Side-chain replacements in a minibinder against a YwqK family antitoxin

The starting design was a 63-residue minibinder that laid two helices against its target, a YwqK family antitoxin from Flavobacterium sp. ZT3R18, mostly over strands and neighbouring loops. All structures and effects reported here were computed, not measured.

Target sequence: MEHQIFSLLCFELMQDSRNSSVGGNSKKITMKNISTTKVEHDKGSFSIRQEKKTKLHGWWIVFNNDNSKQWERFYINGKQNGPEKEWHTNGKLKSEYSFVDGELNGSWKTWFENGQLKNETWFTNGEQDLFSRWYDQSGNLIAESIIFNGIKHGTEIAQIIVNDVTYSTTRAIVKYDNGKWKGYEPISEEEK

Starting design: MDEFDEKEAKLDQAVKDFKAEQDKEYGGKRNGKPTLAEKVFARFYRPAKELLKQERKEAEKKQ

Computed backbone of the complex, before any changes:
Amino acid sequence: MEHQIFSLLCFELMQDSRNSSVGGNSKKITMKNISTTKVEHDKGSFSIRQEKKTKLHGWWIVFNNDNSKQWERFYINGKQNGPEKEWHTNGKLKSEYSFVDGELNGSWKTWFENGQLKNETWFTNGEQDLFSRWYDQSGNLIAESIIFNGIKHGTEIAQIIVNDVTYSTTRAIVKYDNGKWKGYEPISEEEK
Amino acid sequence: MDEFDEKEAKLDQAVKDFKAEQDKEYGGKRNGKPTLAEKVFARFYRPAKELLKQERKEAEKKQ
């Protein structure tokens, strides 16, 4: 869907909130089999979402009572695809996710209200991969893991540091089954 | 307190601090289910705790 068309639909749906008597607490516009619906929530917040054949298809955005965004998500045929964003009440970005076909894929970032990065974690096909880094409000690194998924034997852990204490410097394969720890196996050096 | 107890205590404290931060952010509205952040952070804690357990066992075997 073109961004310009969606922006116009949002603008039209947000006009004259005093006269939302049509359909009670909701308004709808349908174009090219995609319905765009505004729904009023408690305390003046509202949402706008797009659907095709009763499935989420397009944007789903929740707004605060001052018309600023609270969060936004994008869907294709009922599955999340593309970015998801959430904002602090001060208008700064709070979180950003990356989805492909309903699964986390790419970076997941969160920020403190002061704008400092709180967390950056990578996902591949819904599973944590490559790295995860966590920071305090002053920008100090407080936790880091380096993980490689997709190796022949499962998941390799290369490094775990928490509050300046190193817990793993030896590469090891760890096993999880439905999120449950199964065990680990150190990885020997392939060359001597 | 030996070095393994000290490292475990620091790890346990880090988990407590992290959970307190999550509780503040969500106001306790998790219904016993972990957040994504808690799931990701557990990927640090569980392996670190198991590695400490193994190191302790190895040290005890060597006397």

On the binder's first helix, K7 and L11 rested against target Y167, F18 met W134, and E25 formed salt bridges with K94 and K118. Its second helix ran from L36, beside target W108, through F44, over A143 to S145, to Q54 at Y184. Below, positions up to 63 are the binder's and higher numbers are the target's. The parent sequence means the best design so far.

The first design, V40F with E50D, came out behind in the prediction. V40 had fitted against target W108, T121 and W134, and E50 against W181, but the variant could not be placed reliably. Phenylalanine may have been too bulky between the tryptophans.

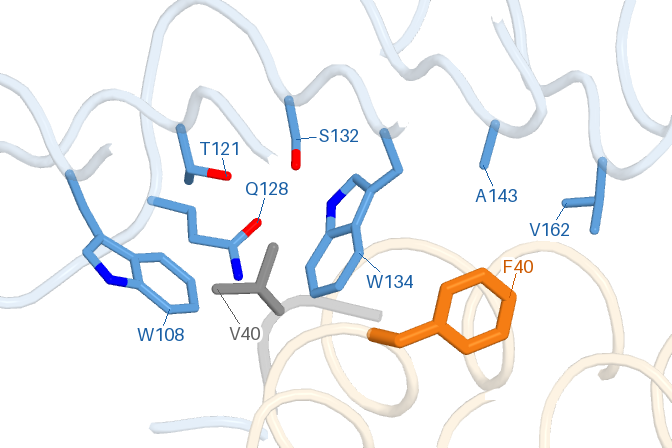
V40F near target W108, T121 and W134, with the old side chain gray, the new one orange and target residues blue. Throughout, dashed lines are the polar contacts of just the one model drawn; some don't hold up in repeat predictions, and the text doesn't count them.

F44W with L51T was expected to give a weaker binder. Although larger, W44 covered less of the target, keeping A143, S145 and I160 but losing S132, W134, E144 and V162. T51 stayed on Y184 and exchanged S168 for T170. The bigger ring perhaps sat poorly against these strands.

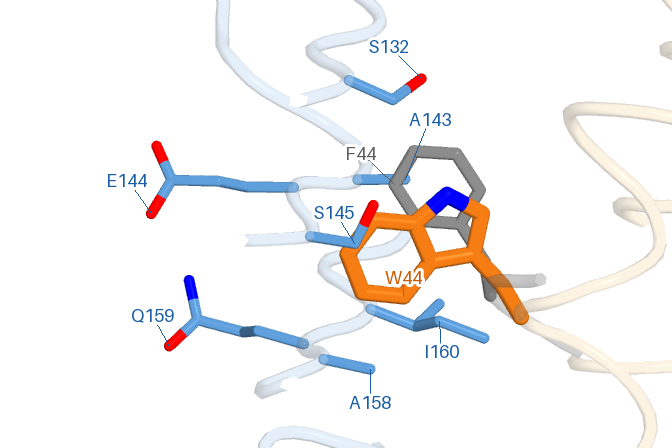
F44W with target S132, A143, S145 and I160.

A37E with E38D came out ahead in the prediction. Alanine had touched only target W108 and W134. Glutamate kept both, hydrogen-bonded to T110 and formed a salt bridge with K118, plausibly because its methylenes could lie along the rings while its carboxylate reached polar partners. Position 38 had no lasting contact either way. Binder E21 also engaged F112 and Q137, and Q22 bonded to K118. Both replacements entered the parent sequence.

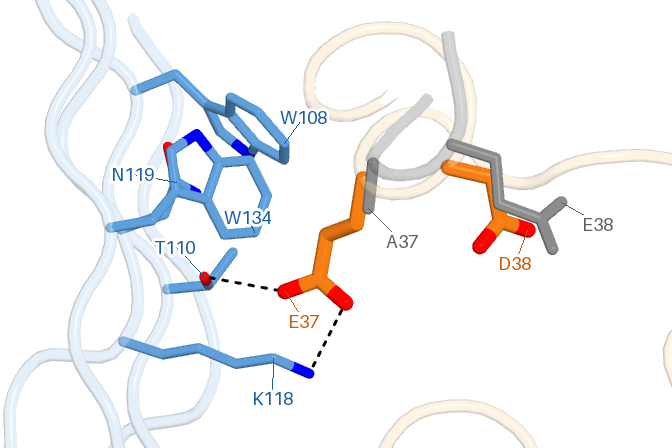
A37E and E38D with target W108, T110, K118 and W134.

The design carrying A14L and L36F was expected to be a weaker binder. L14 packed against target I142 and V162, where alanine had only grazed the surface, and F36 added L104 and F123 to leucine's Y97 and W108. Binder F44 lost S132 and E55 its bond to T169, so the extra bulk may have shifted the helices.

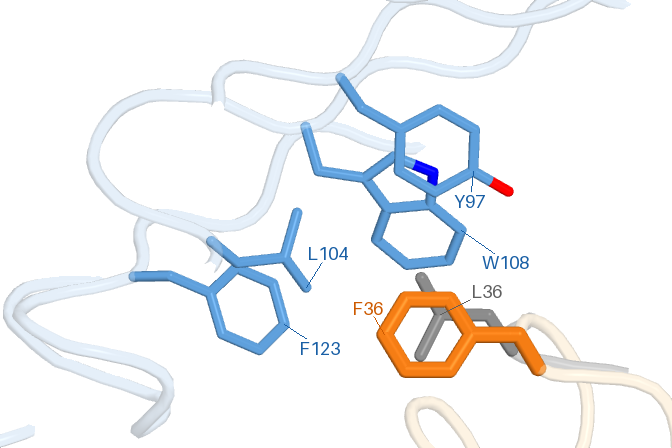
L36F with target Y97, L104, W108 and F123.

L36W with F41I fell far behind in the prediction, with no dependable placement. L36 had lain against target Y97 and W108, and F41 against W134. Tryptophan may have crowded its site, while isoleucine gave up an aromatic partner for W134.

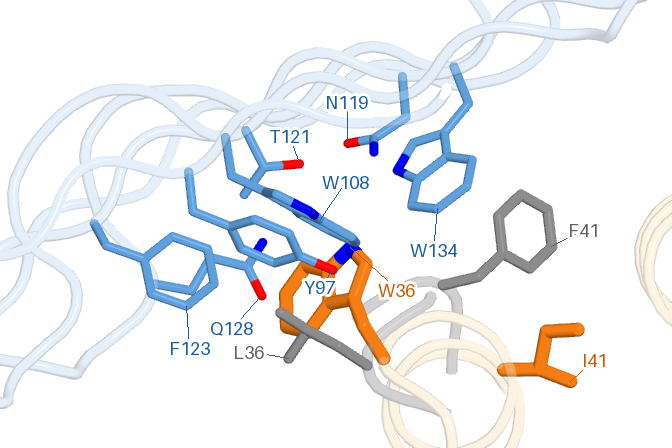
L36W and F41I, overlaid on the parent's pose, with target Y97, W108 and W134.

A14G with E21Y was expected to bind far more weakly, and its position on the target was uncertain. A14 had contributed little contact, but glycine tends to destabilize helices. Tyrosine also replaced a glutamate that had touched target F112 and hydrogen-bonded to Q137.

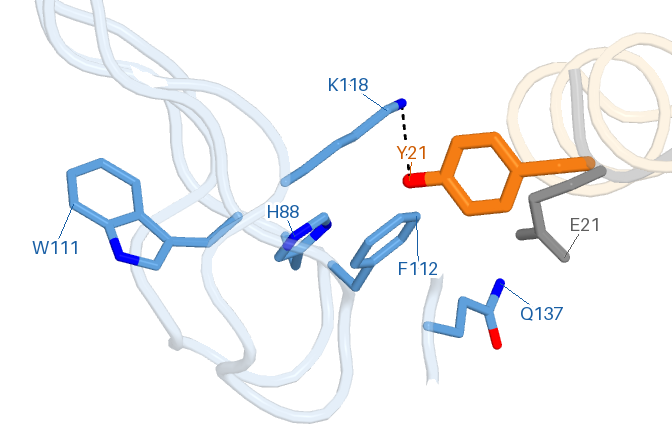
E21Y with target F112, K118 and Q137.

The prediction put A14R with F18M behind the parent sequence. R14 reached target I142 and bonded to the backbone of I161, and M18 kept phenylalanine's contact with W134. However, binder K7 and L11 lost hydrogen bonds to the loop at T166 and Y167, possibly outweighing the gains.

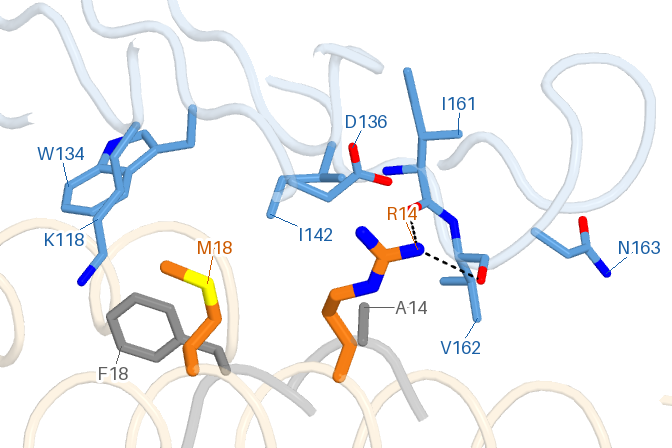
A14R and F18M with target W134, I142 and I161.

E25Q with E55R came out about level in the prediction. Q25 traded a salt bridge with target K94 for a hydrogen bond to K118, and R55 lost glutamate's bond to T169. Neither original interaction seemed essential, and the parent sequence stayed.

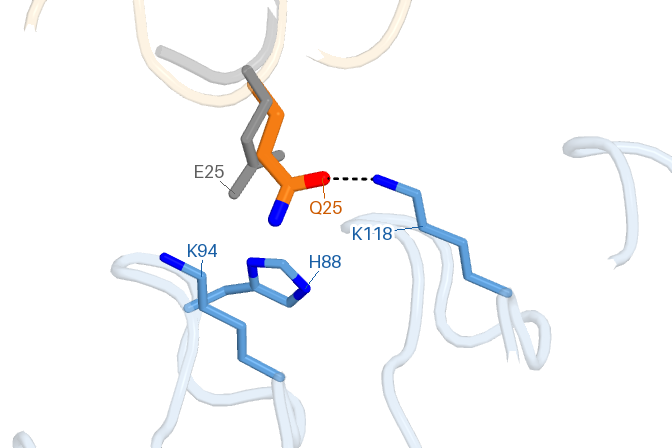
E25Q with target H88, K94 and K118.

E21Q with F44L was expected to be a much stronger binder. Q21 preserved glutamate's contacts with target F112 and Q137. L44 kept A143, E144 and S145, released S132 and W134, and picked up I160. Backbone hydrogen bonds appeared between binder K10 and N163 and between R43 and Y176, while a few polar links elsewhere lapsed. The smaller leucine may have let the helices settle better, though its effect was not separated from that of Q21. Both joined the parent sequence.

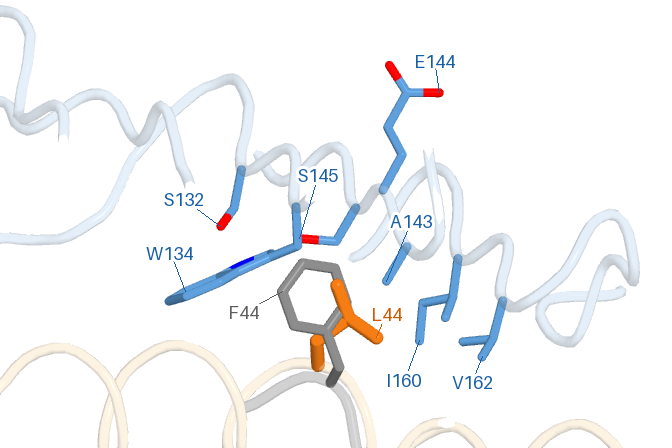
F44L with target A143, E144, S145 and I160.

Q21E with E37A, restoring two starting residues, landed far behind in the prediction and had no reliable placement. Glutamate at 21 had previously made the same contacts as glutamine, so the likelier cause was losing E37's bonds to target T110 and K118.

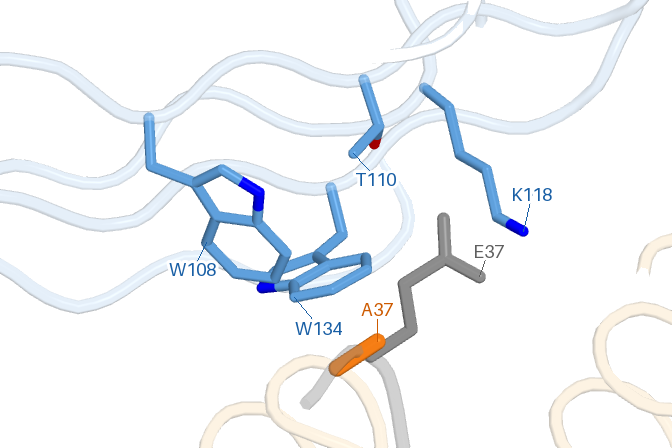
E37A with target W108, T110, K118 and W134.

A much weaker binder was expected from L51V with Q54M. V51 stayed against target Y184 but moved from S168 to T169. M54 also touched Y184, but without the hydrogen bond that glutamine's amide allowed. Far away, binder K7 and K10 slipped off V165, suggesting a wider shift.

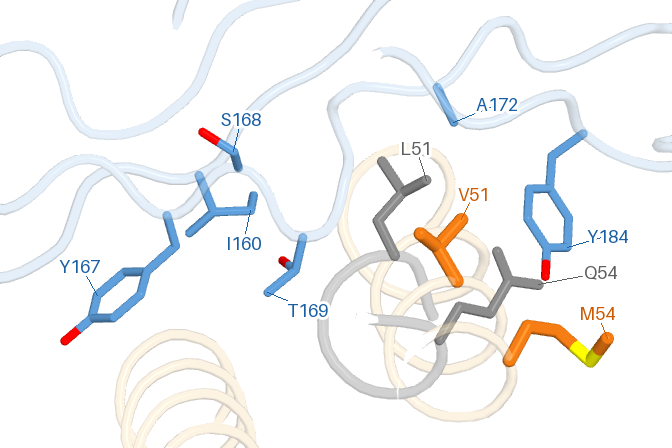
L51V and Q54M with target S168, T169 and Y184.

K10A with R43Q left predicted binding essentially unchanged. A10 lost lysine's contacts with target N163 and V165, and Q43 lost arginine's bonds to Q128 and Y176. Binder K7 regained its bond to T166, but the contacts did not fully explain the tolerance. The parent sequence was retained.

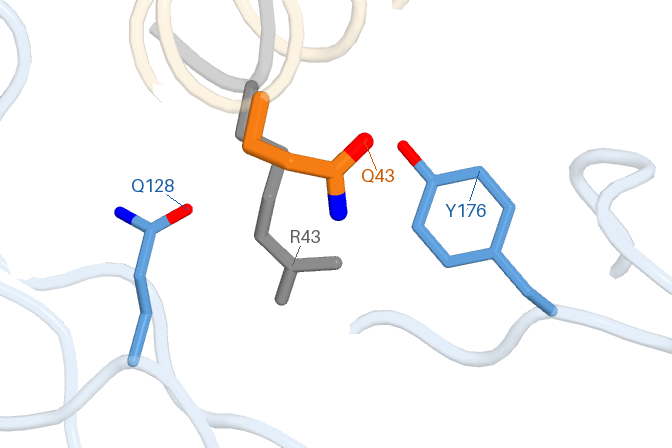
R43Q with target Q128 and Y176.

L44M with A48K came out far behind in the prediction. M44 left target I160 for S132 and W134, much as phenylalanine had sat. K48 reached V162 and D164 instead of alanine's partner, Y167. Binder K7 and K10 lost backbone bonds to that loop, which the long lysine may have displaced.

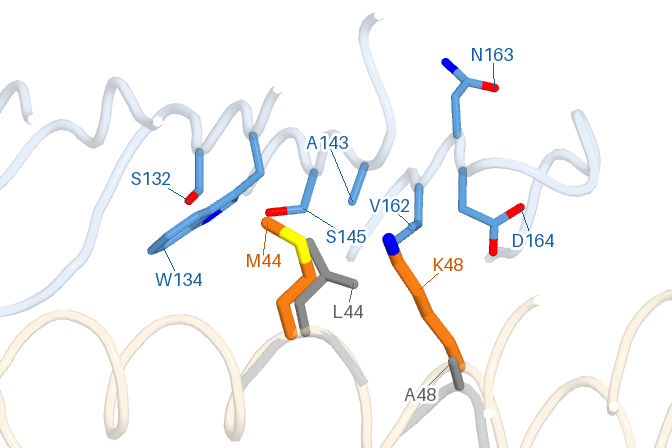
L44M and A48K with target S132, W134, V162 and D164.

K24N with A48V was expected to be a far weaker binder. Position 24 lost only a glancing contact with target Q137. V48 added I160 alongside Y167, but binder L11 came off Y167 and K10 lost its bond to N163. Even valine may have taken too much room.

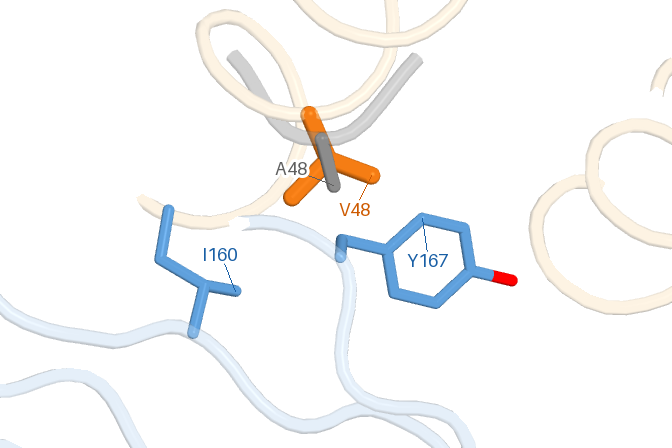
A48V with target I160 and Y167.

For E37W with L52I, the predicted result was far behind the parent sequence, with no trustworthy arrangement. Tryptophan could not reproduce the salt bridge to target K118 and added bulk beside W108 and W134. L52 had only brushed Y167.

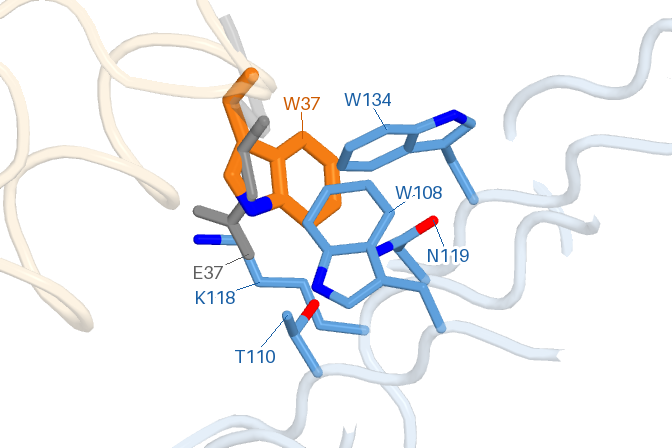
E37W, overlaid on the parent's pose, with target W108, K118 and W134.

E37D with L52I was expected to be a much weaker binder, again without a settled position. Aspartate kept the charge but, being shorter, may have failed to reach target T110 and K118. Because this design and the previous one shared L52I, that replacement could also have been responsible.

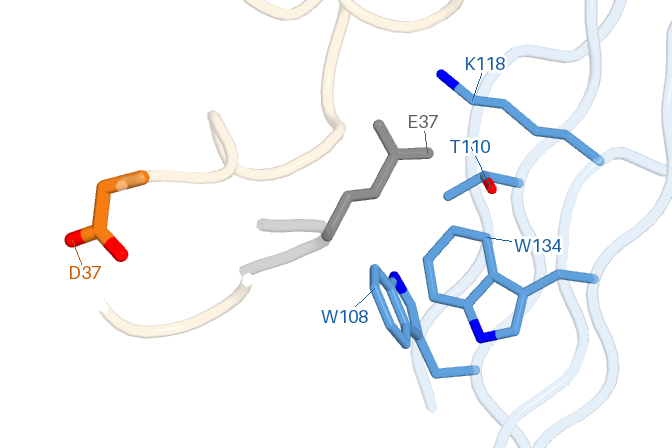
E37D, overlaid on the parent's pose, with target T110 and K118.

L36M with F41V finished far behind in the prediction. M36 added target F123 to W108, and V41 still touched W134, yet binder K10 lost N163 and V165, and R43 its bond to Y176. The local contacts offered little explanation, although valine suits a helix poorly.

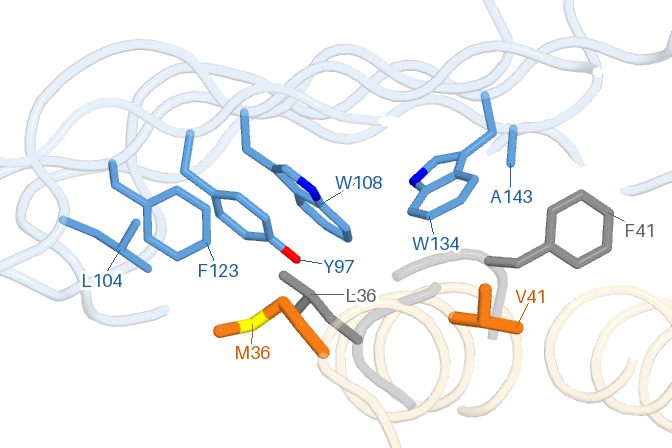
L36M and F41V with target W108, F123 and W134.

The best design overall carried E21Q, A37E, E38D and F44L. It had a confidently predicted interface and was expected to be a much stronger binder than the start.

Final design: MDEFDEKEAKLDQAVKDFKAQQDKEYGGKRNGKPTLEDKVFARLYRPAKELLKQERKEAEKKQ

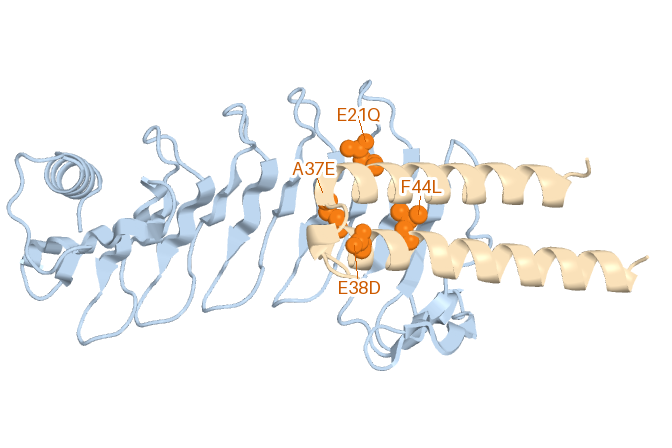
The final complex, with the target pale blue, the binder pale orange and side chains that differ from the start as orange spheres.

Replacements came in pairs, so single-position preferences remained inferences. The predictions favored a binder that covered the target's aromatic residues with closely sized side chains: L36 and V40 at W108, F18 and F41 at W134, K7, L11 and a small A48 at Y167, P47 at W181, and L51 at Y184. At 44 they favored leucine, against A143 to S145 and I160. Among polar residues they favored a full-length glutamate at 37 for T110 and K118, and hydrogen-bonding glutamines at 21 and 54 for Q137 and Y184. Positions 10, 25, 43 and 55 appeared more forgiving. They disfavored designs with added bulk at 36, 40, 44 or 48, beta-branched residues at 41, 51 or 52, or any tested substitute for A14, even when the new side chain touched more of the target.